User: The target is a carrier domain-containing protein, possibly just one domain of it. Where does this antibody Fv sit on it?

Target: MSKETFLANFLSVTDFQNPVEVTMDTLLKDLPEWDSLAALGVIIMFDTEYGQTITGDDLSKAKSVGDLYQMLRH

Starting Fv: VH: QVQLQESGAELVRPGASVKLSCKASGYFFIRRYINWVKQRPGQGLEWIGNINTRDGEINYNQKFKDKATLTVDKSSNTAYIQLSSPTSEDSAVYYCTRRHAQIIYWGQGTTLTVSA VL: DIQLTQSPALMSASPGEKVTMTCSASSSVKSIYWYQQKPRSSPKPWIYLTSKLASGVPARFSGSGSGTSYSLTISSMEAEDAATYYCQQYNVRSQTFGGGTKLELK

Reply: The modelled site centres on the target's loop from Asp15 to Glu21, flanked by helical residues Leu11 to Thr14 and a patch around Asp35 and Leu37. Numbering runs sequentially along each chain. All structures and binding outcomes here are computed, not measured.

User: The starting design is our first reference. Light-chain Tyr33 grazes target Pro19. Evaluate Tyr33 to Ile: better, worse or equivalent?

Reply: A better predicted binder, so it becomes the reference. Ile makes no steady target contact, and heavy-chain Ala101 loses its packing on target Ser12. The contacts do not explain the gain.

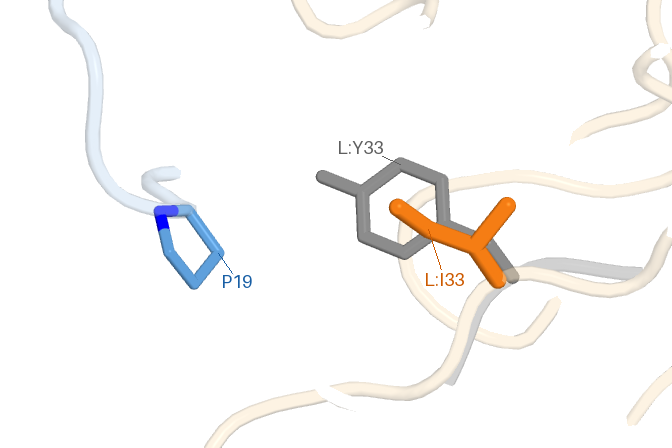
Light-chain Tyr33 to Ile near target Pro19, with the old side chain gray, the new one orange and target residues blue. Throughout, dashed lines are the polar contacts of just the one model drawn; the text counts only contacts that most of the models share.

User: Light-chain Ser31 also brushes target Pro19. What does Ser31 to Thr do to binding?

Reply: Predicted binding is unaltered, so the reference stays. Thr touches Pro19 just as faintly, suggesting its extra methyl adds little.

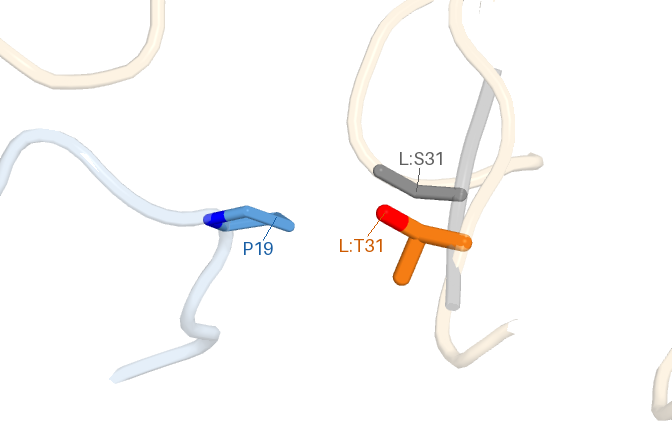
Light-chain Ser31 to Thr beside target Pro19.

User: Light-chain Tyr90 lightly touches target Gln17 and Pro19. Would Tyr90 to Phe outcompete the reference?

Reply: Plausibly not; they are modelled as evenly matched. Phe keeps both faint contacts, so the hydroxyl seems dispensable.

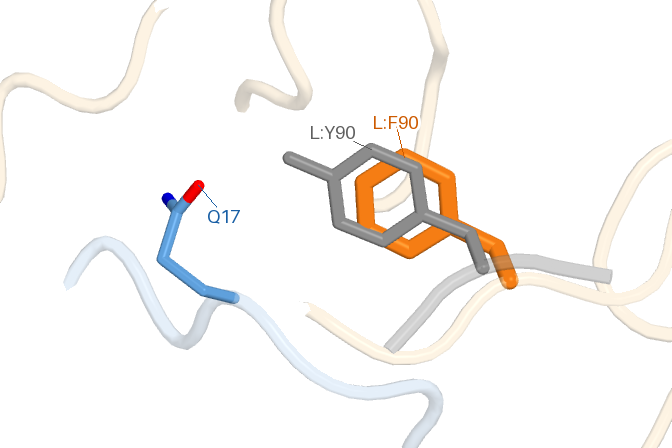
Light-chain Tyr90 to Phe beside target Gln17.

User: Heavy-chain Tyr33 packs against target Gln17. Would Tyr33 to His improve the binder?

Reply: Probably not; it is predicted to be worse. His hardly reaches Gln17, so the smaller ring may give up packing without supplying anything in return.

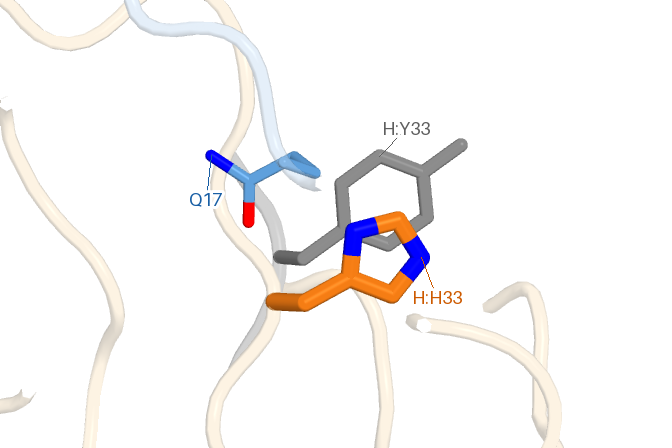
Heavy-chain Tyr33 to His beside target Gln17.

User: Back at light-chain Ser31, on the fringe of target Pro19, does Ser31 to Asn bind more tightly or more loosely?

Reply: Neither; it is expected to bind about as well. Asn also only skims Pro19, and its amide apparently finds no target partner.

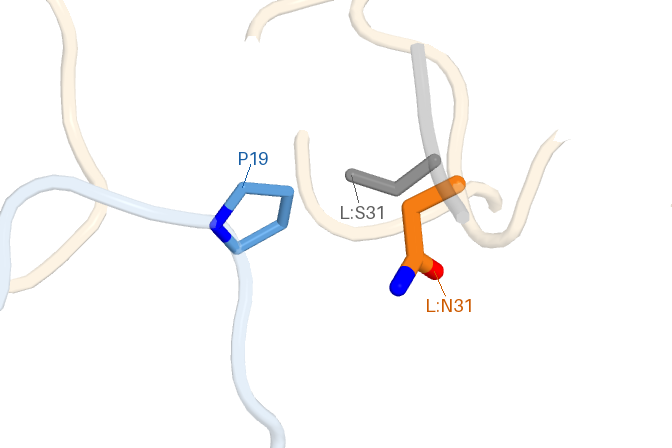
Light-chain Ser31 to Asn beside target Pro19.

User: Heavy-chain Ile30 rests against target Leu37. How does Ile30 to Gly compare?

Reply: Equivalent, by prediction. Gly only grazes target Asp15 and Leu37. Heavy-chain Arg31 loses some contact with Asp15 but gains a salt bridge to target Glu33, while heavy-chain Phe29 meets target Ile44. These shifts may offset the lost packing.

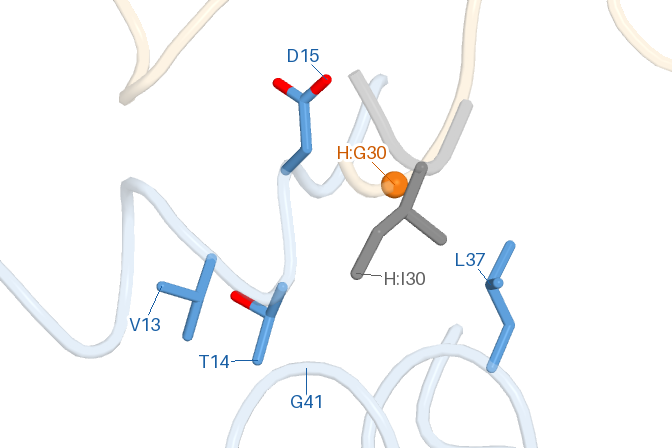
Heavy-chain Ile30 to Gly with target Val13, Thr14, Asp15, Leu37 and Gly41.

User: What follows from light-chain Ser31 to Gly, given Ser's faint contact with target Pro19?

Reply: No change in predicted binding. Gly has no steady target contact. With Ser, Thr, Asn and Gly all alike, this position seems to contribute little.

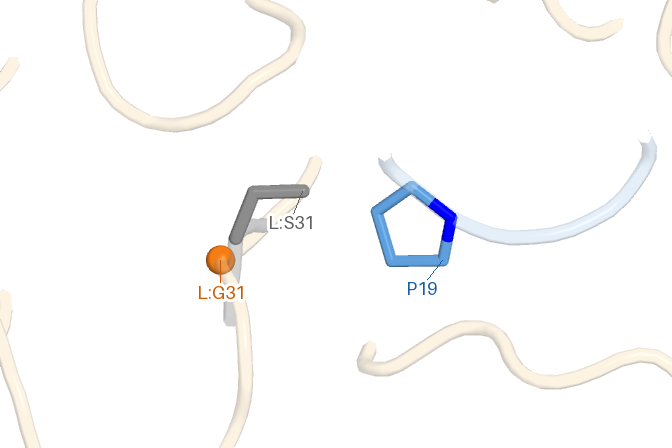
Light-chain Ser31 to Gly near target Pro19.

User: Returning to heavy-chain Tyr33, packed on target Gln17, would Tyr33 to Ser beat the reference?

Reply: Plausibly not; the predictions are level, so Tyr stays. Ser hydrogen-bonds to Gln17, and light-chain Tyr90 settles against target Pro19, though heavy-chain Arg31 and Gln102 each lose a contact. Gln17 may accept either packing or a hydrogen bond, and His offers neither.

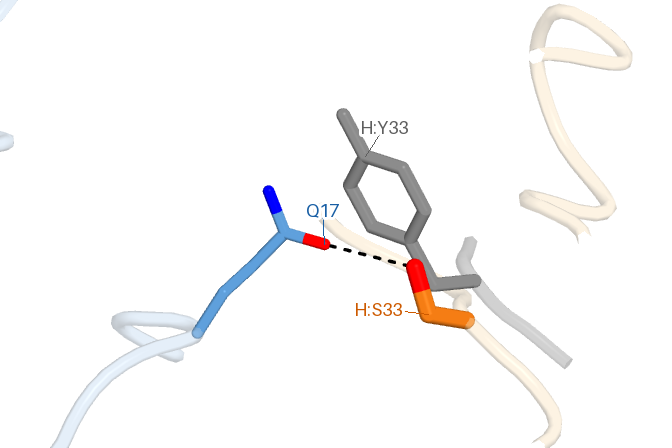
Heavy-chain Tyr33 to Ser beside target Gln17.

User: Heavy-chain Gln102 hydrogen-bonds to the backbone of target Asn18 and Val20, and packs on Pro19 and Val20. Would Gln102 to Leu help?

Reply: Probably not; predicted binding is weaker. Leu packs on target Leu11 but cannot make those hydrogen bonds, and heavy-chain His100 loses its bond to target Asp15. The loop's backbone likely needs a polar partner here.

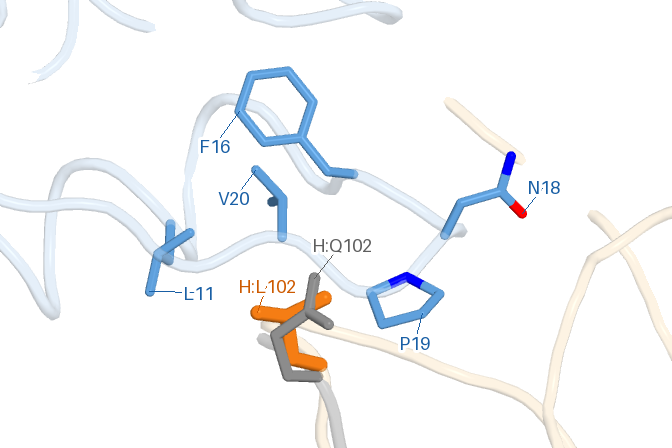
Heavy-chain Gln102 to Leu with target Leu11, Phe16, Asn18, Pro19 and Val20.

User: Heavy-chain Arg99 packs on target Gln17 and hydrogen-bonds to its backbone. Is Arg99 to Leu tighter or looser?

Reply: Tighter in the prediction, and it becomes the reference. Leu packs on target Gln17 and Pro19, while light-chain Leu49, Tyr90 and Val92 gain packing on target Glu21, Pro19 and Asn18, respectively. Heavy-chain Gln102 loses its bond to Asn18. A compact hydrophobic side chain probably lets the loop nestle closer.

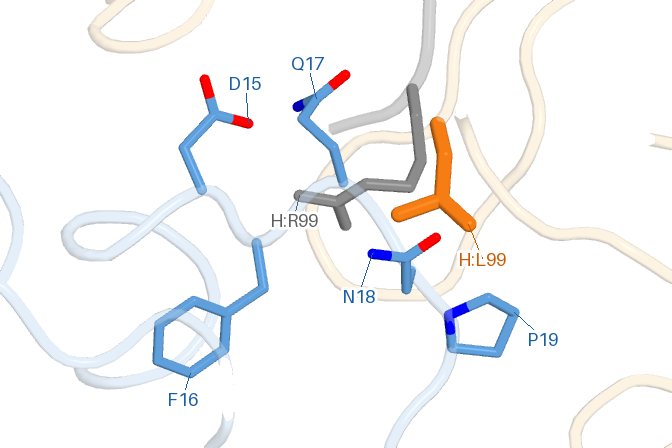
Heavy-chain Arg99 to Leu along target Asp15 to Pro19.

User: Heavy-chain Gln102 now packs on target Leu11 and hydrogen-bonds to the Val20 backbone. Evaluate Gln102 to Asn.

Reply: A better predicted binder, and the new reference. Asn keeps the Val20 bond and leaves Leu11, while heavy-chain Leu99 gains packing on target Asn18. The shorter amide may fit more snugly while preserving the hydrogen bond that Leu cannot make.

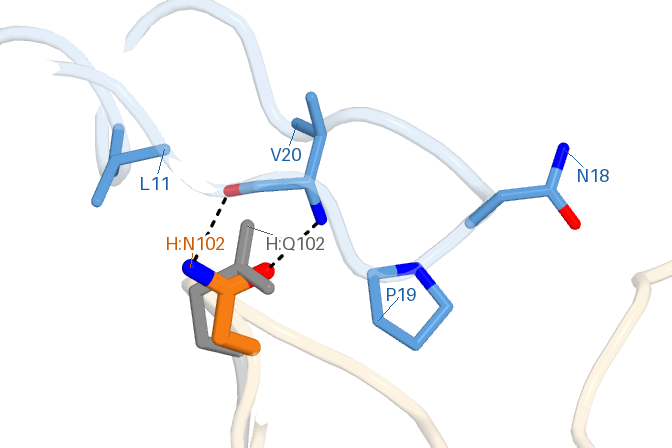
Heavy-chain Gln102 to Asn with target Leu11, Asn18, Pro19 and Val20.

User: Light-chain Tyr90 now packs against target Pro19. What is the consequence of Tyr90 to Phe in this setting?

Reply: Predicted binding is again unaltered, and Tyr stays. Phe packs on Pro19 too, so the ring appears sufficient.

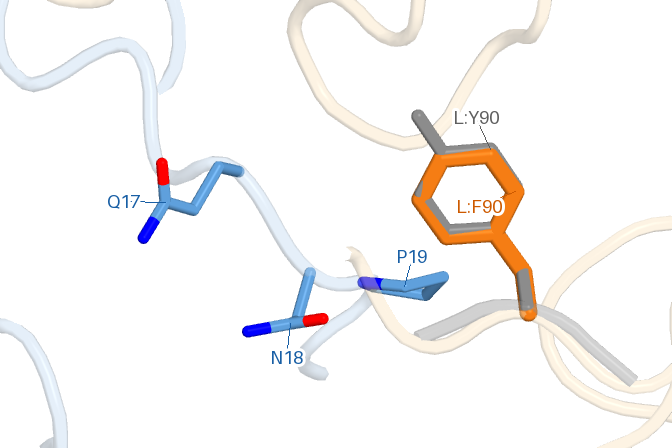
Light-chain Tyr90 to Phe with target Gln17, Asn18 and Pro19.

User: Heavy-chain Arg31 hydrogen-bonds to the backbone of target Thr14, Asp15 and Glu33, packs on Asp15 and Phe16, and forms a salt bridge with Asp35. Would Arg31 to Phe outcompete the reference?

Reply: Plausibly not; they are predicted to be evenly matched, so Arg stays. Phe has no steady target contact, and heavy-chain Ile30 loses its contacts too. Heavy-chain Arg32 and Tyr33 form new ones with target Gln17, which may compensate. A residue with many contacts is not necessarily essential.

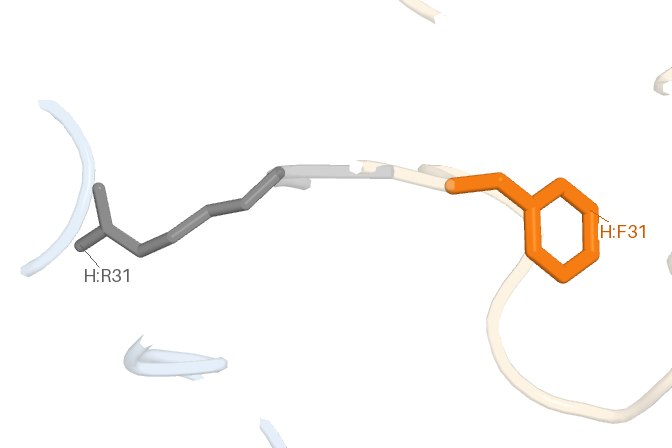
Heavy-chain Arg31 to Phe, with the old binder laid onto the new pose and no target residue close enough to draw.

User: Heavy-chain His100 packs on and hydrogen-bonds to target Ser12 and Asp15. Would His100 to Ser make the binder better?

Reply: Probably not; it is predicted to be far worse. Ser only brushes target Asp15, Phe16 and Gln17, and heavy-chain Leu99 loses its packing on the loop, despite new contacts from heavy-chain Ala101 and Asn102. The His ring likely anchors this stretch of CDR-H3, which Ser seems too small to do.

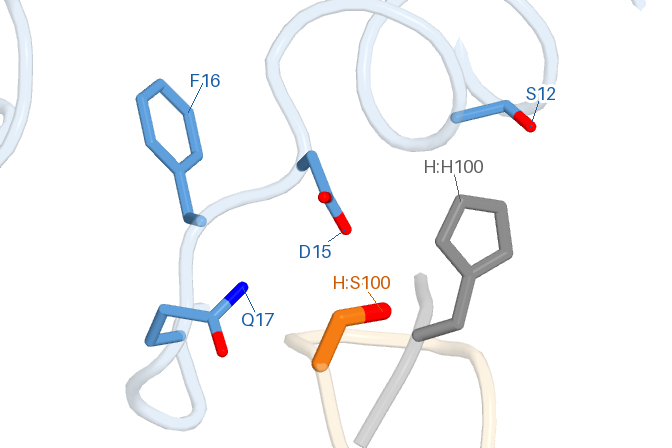
Heavy-chain His100 to Ser with target Ser12, Asp15, Phe16 and Gln17.

User: Heavy-chain Leu99 lies against target Gln17, Asn18 and Pro19. Does Leu99 to Asp bind more tightly or more loosely?

Reply: Far more loosely, by prediction. Asp only skims target Asp15 through Asn18. Both Leu and Arg offer nonpolar surface for packing, whereas a short carboxylate is costly to bury and may be repelled by Asp15.

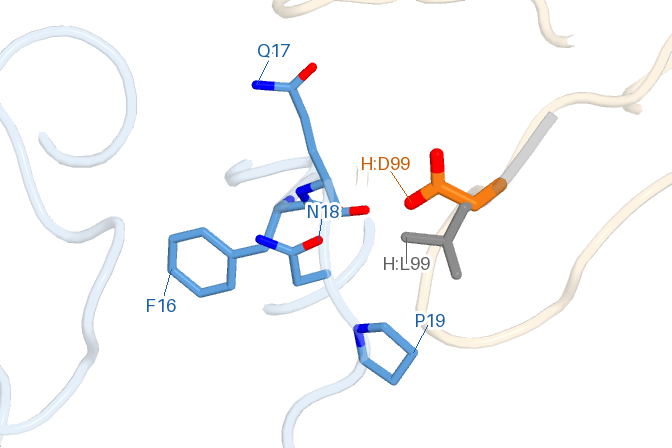
Heavy-chain Leu99 to Asp along target Phe16 to Pro19.

User: Light-chain Leu49 packs on target Pro19, Val20 and Glu21. Is Leu49 to Lys better, worse or equivalent?

Reply: A much worse predicted binder. Lys forms a salt bridge with Glu21 but loses the packing. The charge pair apparently cannot replace hydrophobic cover over Pro19 and Val20.

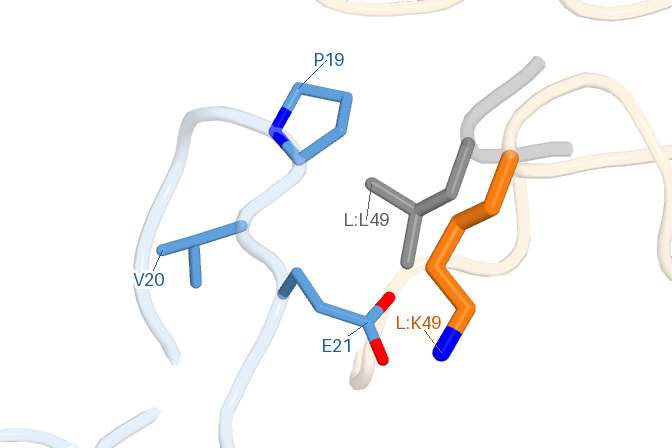
Light-chain Leu49 to Lys with target Pro19, Val20 and Glu21.

User: Light-chain Lys52 packs on target Glu21 and forms a salt bridge with it. What does Lys52 to Asn do?

Reply: Predicted binding is unaltered, so the reference stands. Asn makes no steady target contact, and heavy-chain Ile30 gains packing on target Thr14. The salt bridge seems to add little, perhaps because water competes for both charges.

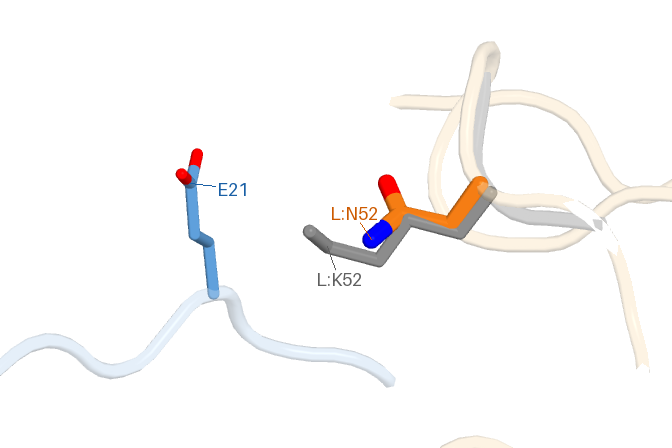
Light-chain Lys52 to Asn near target Glu21.

User: Which design is best overall?

Reply: The one carrying light-chain Tyr33 to Ile, heavy-chain Arg99 to Leu and heavy-chain Gln102 to Asn. It is predicted to bind far better than the start, with a confidently modelled interface.

Final Fv: VH: QVQLQESGAELVRPGASVKLSCKASGYFFIRRYINWVKQRPGQGLEWIGNINTRDGEINYNQKFKDKATLTVDKSSNTAYIQLSSPTSEDSAVYYCTRLHANIIYWGQGTTLTVSA VL: DIQLTQSPALMSASPGEKVTMTCSASSSVKSIIWYQQKPRSSPKPWIYLTSKLASGVPARFSGSGSGTSYSLTISSMEAEDAATYYCQQYNVRSQTFGGGTKLELK

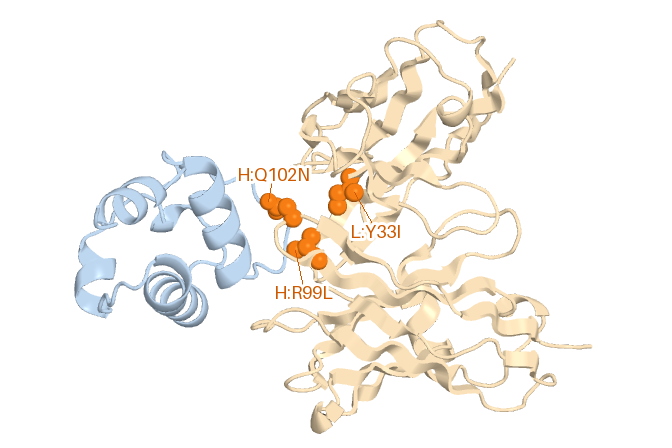
The final complex, with the target pale blue, the binder pale orange and side chains that differ from the start as orange spheres.

User: What does this target want from a binder?

Reply: The predictions favor a close fit around its Asp15 to Glu21 loop. That means hydrophobic Leu at heavy-chain 99 and light-chain 49, flanking target Pro19; His at heavy-chain 100, bonding to target Ser12 and Asp15; and a short amide at heavy-chain 102 for the target's Val20 backbone. Heavy-chain 33 does best when it engages target Gln17, as Tyr or Ser does, and Ile is preferred to Tyr at light-chain 33 for unclear reasons.

Heavy-chain 30 and 31 and light-chain 31, 52 and 90 tolerate the replacements tried, one at a time. The predictions argue against Asp at heavy-chain 99, Ser at 100, Leu at 102 and His at 33, and against trading the packing of light-chain Leu49 for a salt bridge.